Engineer: The target is nucleoside 2-deoxyribosyltransferase from Bacteroidota: MAKIYVASSWRNVFQQDVVNILRDLGHEVYDFKNPPHGNGGFKWSDIDPNWQYWTTAQYREALNHPIAQKGFDSDFNGMQWADVCVMVLPCGRSANTEAGWMKGAGKRVMVYSPKKEEPELMYKIYDFISDSMFRINDEINRV

The starting minibinder is: MKRSRVVINGYVVIQFIPDDGEEVVVIAVVLLPSSSEPSPDSAVVDGYRFTVDEDDGRVRYRRVQ

Modelled complex:
């Protein structure tokens, strides 16, 4: 059984079922929607209600804010802990960055695409792409 | 989108059936070790018949009307 980081977006309606399926199959899963230390709901407005008007310098500094740091540490610790990433499409910049980092760190990355998506050439770096959780689990379990 | 869960050929199948015109999305899982009851070859949900290939868990669906 593997330690899995599930990367997706808050709006992805399949992500919770994927987490539950992987746990039912006996895997340990980091779920960013329900992290183990209860660091729920990071929003930029928690730091500054005017975040939409930030300059790039303000954005850079905001990454160091304690609220931002806590959210980052939770996810990044999960990424380091896991051996496998399952990226559930559709998703945005964060999930793609997380999957890319995990692949670059020598971890295995599976792309689960339950709906048709526009092709992304750079996903060629990843280990497997499928619309079937059955096949994703088979690939996770390969030695 | 309406979410439902059925068991077909020993696989747990979760389907998301849209209200209008959009594509059905299917998530299939393998039979868990603690689930050994007989199950049907297909299921009809919201006007679609779902089947699962016993060998590889591939789910197929078609409109039934």
């Amino acid at each position: 059984m593997a330690k899995i980081y599930v990367a997706s977006s808050w709006r992805n309606v399949f992500q919770q079922d994927v987490v539950n399926i992987l746990r039912d199959l006996g895997h340990e899963v980091y779920d960013f929607k329900n992290p183990p230390h209860g660091n729920g709901g990071f929003k930029w407005s928690d730091i500054d209600p005017n975040w939409q008007y930030w300059t790039t310098a303000q954005y850079r500094e905001a990454l160091n804010h304690p609220i931002a740091q806590k959210g980052f540490d939770s996810d990044f610790n999960g990424m380091q802990w896991a051996d496998v990433c399952v990226m559930v499409l559709p998703c945005g910049r964060s999930a793609n960055t997380e999957a890319g980092w995990m692949k670059g760190a020598g971890k295995r990355v599976m792309v689960y695409s339950p709906k048709k998506e526009e092709p992304e050439l750079m996903y060629k770096i990843y280990d497997f792409i499928s619309d079937s959780m059955f096949r994703i689990n088979d690939e996770i379990n390969r030695v | 989108m309406k979410r439902s869960r059925v068991v077909i050929n020993g696989y747990v199948v979760i389907q998301f059936i849209p209200d209008d015109g959009e594509e059905v999305v299917v998530i299939a899982v393998v039979l868990l070790p603690s689930s050994s009851e007989p199950s049907p070859d297909s299921a009809v949900v919201d006007g679609y018949r779902f089947t699962v290939d016993e060998d590889d868990g591939r789910v197929r669906y078609r409109r039934v009307q």

Analyst: Every structure and binding outcome discussed here is a computed prediction, not a measurement.

Engineer: The first trial is I14L/I27M, in the binder's second and third strands. The start has no reliable placement on the target, so neither isoleucine has known contacts. True or false: these swaps change predicted binding very little.

Analyst: False; predicted binding deteriorates. Both replacements stay hydrophobic but lose the beta branching that suits a strand, which may matter. The variant cannot be placed reliably either, and the start remains the current lead.

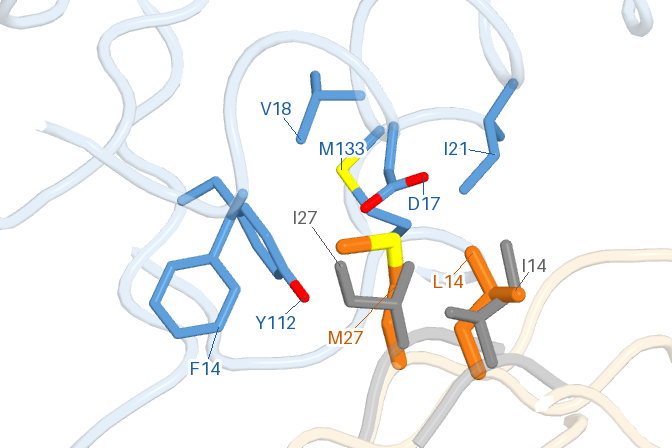
I14L/I27M near target Phe14, Asp17, Ile21 and Tyr112, with old side chains gray, new ones orange and target residues blue. Each close-up shows one of several predicted models, with close polar atoms joined by dashes; a bond that most other predictions lack is treated as absent in the text.

Engineer: Does E23D/R58T, at a loop and a sixth-strand position with unknown partners, weaken or strengthen binding?

Analyst: It weakens predicted binding. One swap shortens an acid and the other removes a positive charge, but there are no dependable contacts to explain the loss.

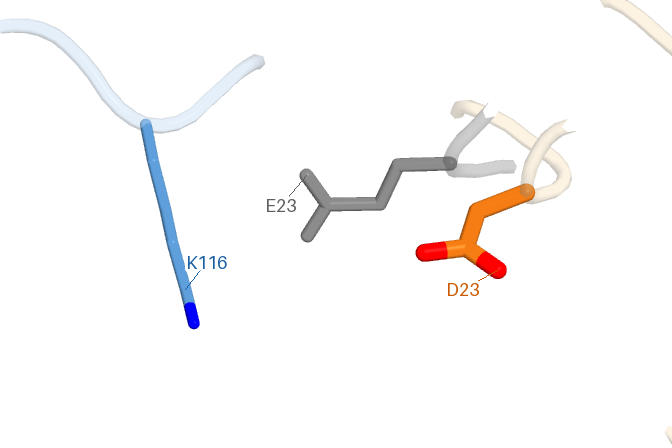
The binder's E23D swap, shown with target Lys116.

Engineer: Quick question: does I14H/D56W make the binder bind better? Like Ile14, its loop residue Asp56 has no assigned contacts.

Analyst: No, it is predicted to bind worse, and its placement stays uncertain. A more polar strand residue or a bulky aromatic in the loop could be responsible.

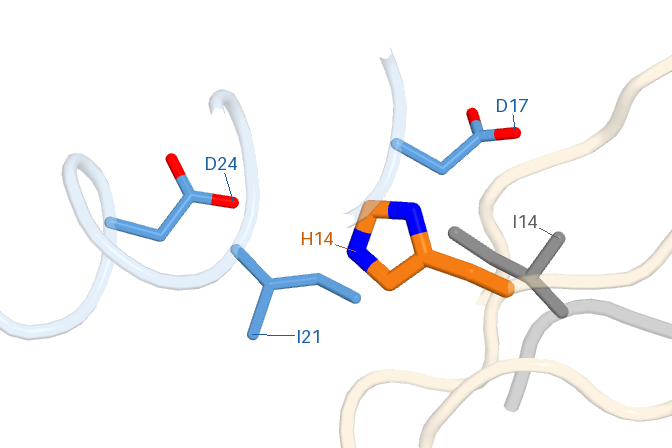
The binder's I14H swap, shown with target Asp17, Ile21 and Asp24.

Engineer: What's the binding outcome of I14W/A28S, two strand positions whose contacts are likewise unknown?

Analyst: A predicted reduction, again without a trustworthy pose. Tryptophan adds bulk and serine adds a hydroxyl, and their effects cannot be separated.

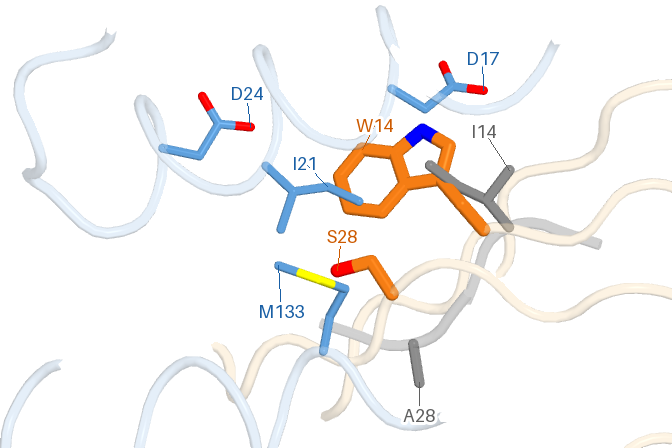
I14W/A28S, shown with target Asp17, Ile21, Asp24 and Met133.

Engineer: Tell me plainly whether R3K/I14E helps or harms binding. Binder Arg3, in the first strand, also lacks a known partner.

Analyst: It harms predicted binding. Lysine keeps the positive charge, while glutamate puts an acid in place of a hydrophobic side chain. With the docking unresolved, the cause stays open.

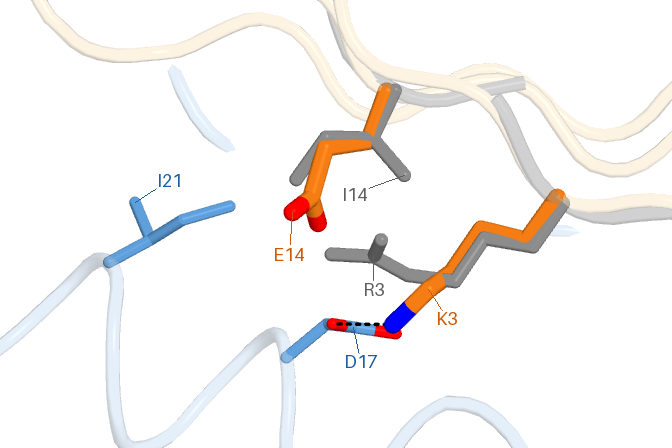
R3K/I14E, shown with target Asp17 and Ile21.

Engineer: True or false: I27L alone, with the isoleucine's contacts still undefined, changes binding very little.

Analyst: False; modelled binding deteriorates, and no clear pose emerges. Leucine matches isoleucine in size, so side-chain shape or strand preference probably matters here.

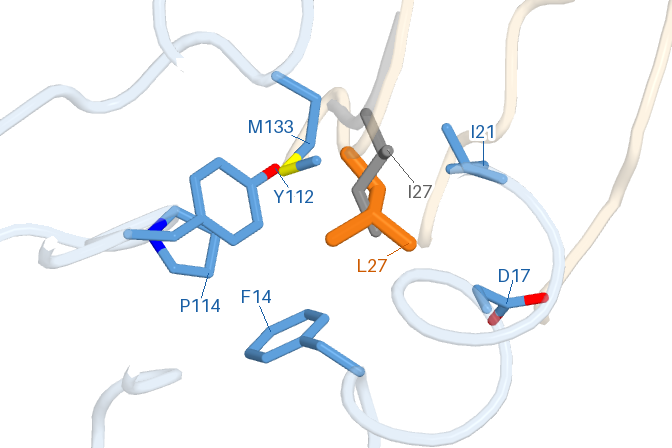
I27L, shown with target Phe14, Ile21, Tyr112 and Met133.

Engineer: R3T/L32S changes the binder's Arg3 and its loop residue Leu32, neither with established contacts. Does it weaken or strengthen binding?

Analyst: It weakens binding in the prediction. Small polar residues replace a charged and a hydrophobic one, but the complex is too uncertain to show which loss counts.

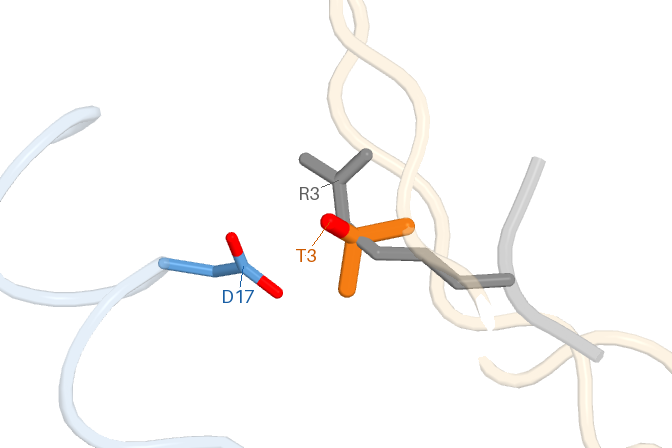
The binder's R3T swap, shown with target Asp17.

Engineer: Quick question: does L32P, at that same loop leucine, make the binder bind better?

Analyst: Yes, predicted binding goes up, and this becomes the current lead. The binder now has a defined position on the target, although its Pro32 makes no consistent contact. Proline restricts the backbone, so it may help by shaping the loop.

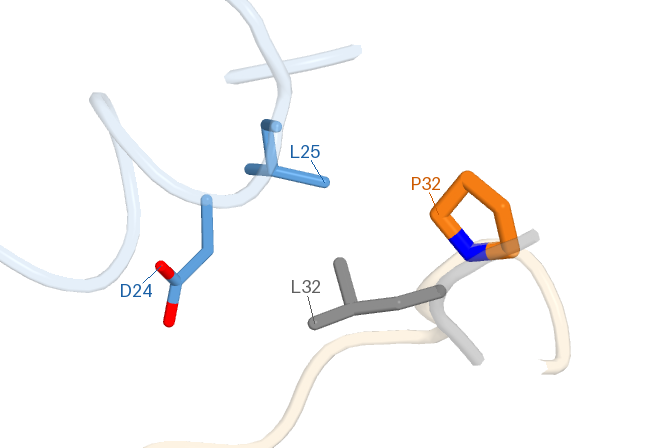
L32P, shown with target Asp24 and Leu25.

Engineer: On top of L32P comes F16Y/V29A. Binder Phe16 rests against target Val13, Phe14 and Asp17, and binder Val29 against target Ile21, Leu25 and Met133. What's the binding outcome?

Analyst: A large predicted improvement, and both swaps join the current lead. Tyr16 keeps the contact with target Phe14 and hydrogen-bonds to target Asp17, while Ala29 touches only target Ile21. Elsewhere, binder Ile27 trades target Ile21 for Phe14, and binder Pro32 reaches target Asp24.

Tyrosine's hydroxyl plausibly gives the acid a partner that phenylalanine cannot, and the smaller alanine may let the sheet settle against the target helix. Neither swap can take the credit alone.

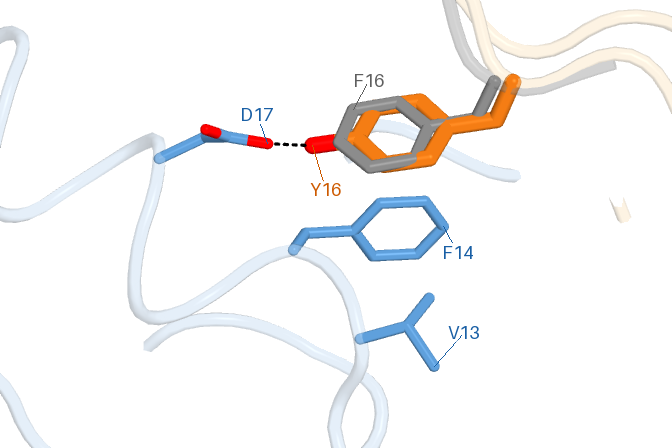
F16Y, shown with target Val13, Phe14 and Asp17.

Engineer: In I14L/D55F, binder Ile14 starts out against target Asp17, and binder Asp55 only grazes target Phe134. Tell me plainly whether the pair helps or harms.

Analyst: It harms predicted binding greatly. Leu14 still meets target Asp17, but Phe55 finds no stable partner. An unburied aromatic ring or the loss of beta branching could be costly, though the contacts hardly explain so large a drop.

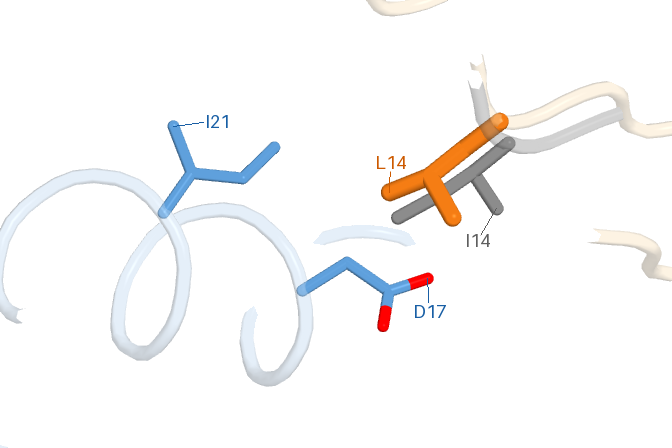
I14L, shown with target Asp17 and Ile21.

Engineer: Next is I27A/V30F. Binder Ile27 sits against target Phe14, Tyr112 and Met133, and binder Val30 against target Phe134. True or false: compared with the current lead, binding changes very little.

Analyst: False; predicted binding deteriorates sharply. Ala27 only brushes target Ile21 and Tyr112, Phe30 stays on target Phe134, and binder Pro32 leaves target Asp24. Binder Val26 gains a backbone hydrogen bond to target Tyr112, and binder Asp56 and Arg58 form salt bridges with target Arg135 and Asp131, respectively.

Those polar gains apparently cannot make up for leaving a hydrophobic patch unfilled, although the bulk of Phe30 may also hurt.

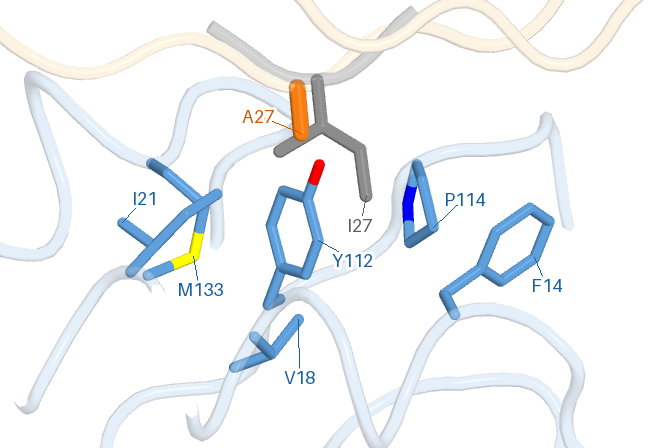
I27A, shown with target Phe14, Ile21, Tyr112 and Met133.

Engineer: Y16I replaces the binder tyrosine that lies on target Phe14 and hydrogen-bonds to target Asp17. Does it weaken or strengthen binding?

Analyst: It weakens predicted binding severely, and the binder no longer has a reliable placement. As a lone swap, it shows that the position matters. Isoleucine has neither the ring nor the hydroxyl, so hydrophobicity alone seems insufficient.

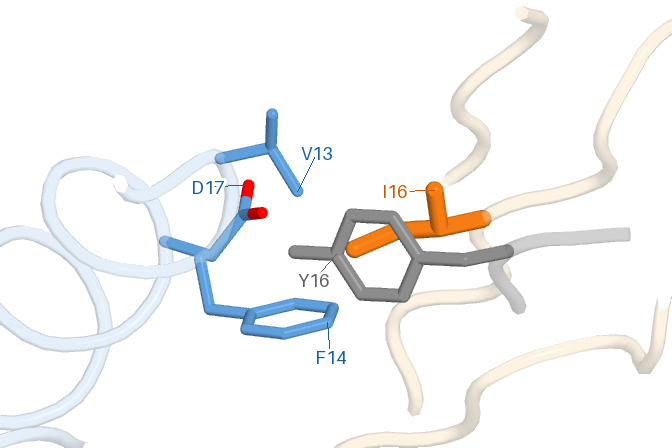
Y16I, shown with target Val13, Phe14 and Asp17.

Engineer: Quick question: does I14R/D56L improve binding? Binder Ile14 contacts target Asp17, and binder Asp56 lightly touches target Ser132 and Phe134.

Analyst: No, it is predicted to bind far worse, with no dependable pose. Arginine near an acid might look attractive, but nothing here supports a salt bridge. Every variant replacing binder Ile14 has fared worse, which suggests isoleucine suits this strand, though each also carries a second swap.

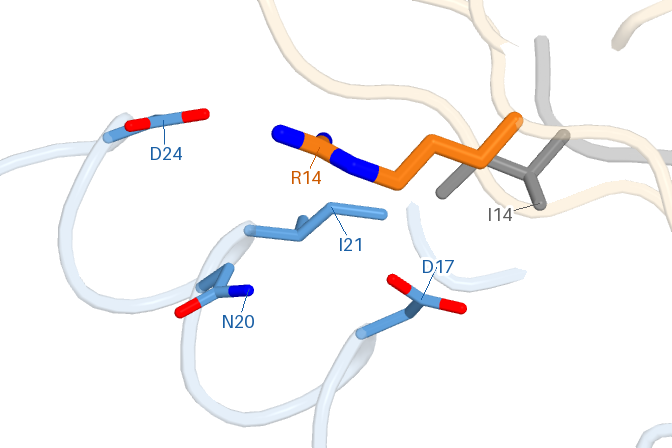
I14R, shown with target Asp17, Asn20, Ile21 and Asp24.

Engineer: What's the binding outcome of V25L/D55N? Binder Val25 nestles against target Phe14, Pro114 and Lys115, while binder Asp55 skims target Phe134.

Analyst: A large predicted reduction. Leu25 keeps target Phe14 and Lys115 but loses Pro114, and Asn55 still only skims target Phe134. Binder Ile27 also regains target Ile21. The longer leucine may fit poorly and shift the strand, though losing the charge at binder position 55 could contribute.

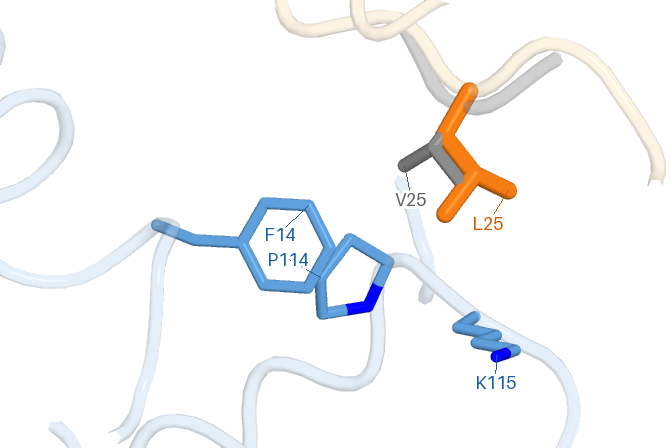
V25L, shown with target Phe14, Pro114 and Lys115.

Engineer: V30P/D55R changes two binder residues at target Phe134, where Val30 makes firm contact and Asp55 a faint one. Tell me plainly whether it helps or harms.

Analyst: It helps predicted binding, and both swaps enter the current lead. Pro30 lies against target Phe134, Arg55 hardly reaches it, and binder Asp56 now presses on that ring too. Proline often sits well against aromatic rings, and its rigidity may help, but this trial cannot separate the swaps.

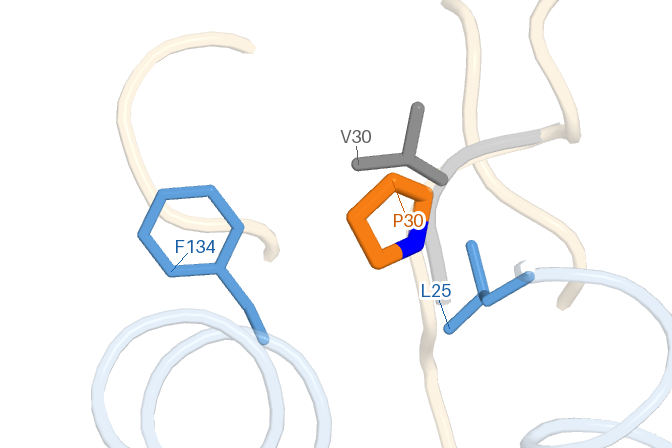
V30P, shown with target Leu25 and Phe134.

Engineer: P30V restores valine in place of the proline on target Phe134, keeping binder Arg55. True or false: binding changes very little.

Analyst: False; computed binding deteriorates, so proline stays. Val30 still contacts target Phe134, and binder Ile27 again picks up target Ile21. This isolates a benefit from proline, at least alongside Arg55. Since both residues touch the same partner, the advantage may lie in backbone shape and how the strand is seated.

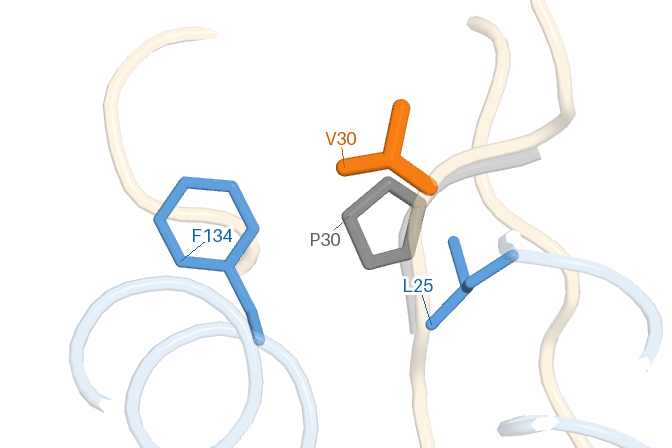
P30V, shown with target Leu25 and Phe134.

Engineer: Which design ranks best overall?

Analyst: The one carrying F16Y/V29A/V30P/L32P/D55R. It is predicted to bind far better than the start, with a confidently modelled interface.

Its sequence is: MKRSRVVINGYVVIQYIPDDGEEVVVIAAPLPPSSSEPSPDSAVVDGYRFTVDERDGRVRYRRVQ

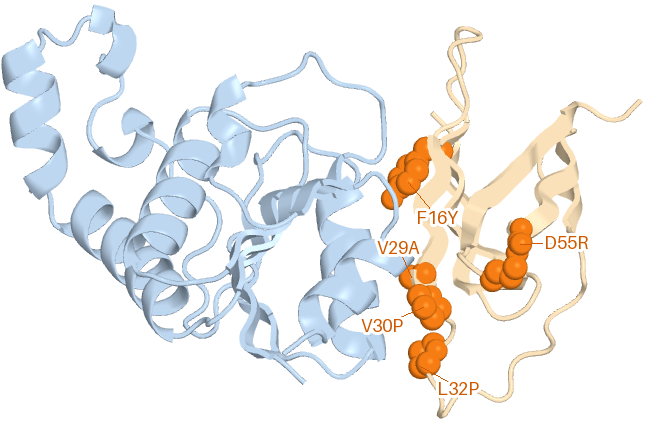
The whole final complex, with the target pale blue, the binder pale orange and side chains that differ from the start as orange spheres.

Engineer: What does this target want from a binder?

Analyst: The predictions favor strands that lay closely fitted hydrophobic side chains on the target, with polar partners for its Asp17. Around target Phe14, they favor an aromatic hydrogen-bond donor at binder position 16 and beta-branched residues at 25 and 27: tyrosine, valine and isoleucine, respectively. That valine also covers target Pro114 and Lys115, and the isoleucine covers target Tyr112 and Met133. Target Asp17 takes a hydrogen bond from binder Tyr16, a salt bridge from binder Arg3 and packing from binder Ile14.

Further along, compact or rigid residues are favored: binder Ala29 on target Ile21, binder Pro32 on target Asp24, and binder Pro30 on target Phe134, joined there by binder Tyr11 and Asp56. The separate value of the binder's Ala29 and Arg55 is unresolved.

The predictions most clearly disfavor trading binder Tyr16 for isoleucine, Ile27 for leucine or Pro30 for valine. With less certainty, because the swaps come in pairs, they also argue against shrinking binder Ile27, lengthening Val25, replacing Ile14 or putting large hydrophobic residues at binder positions 55 and 56.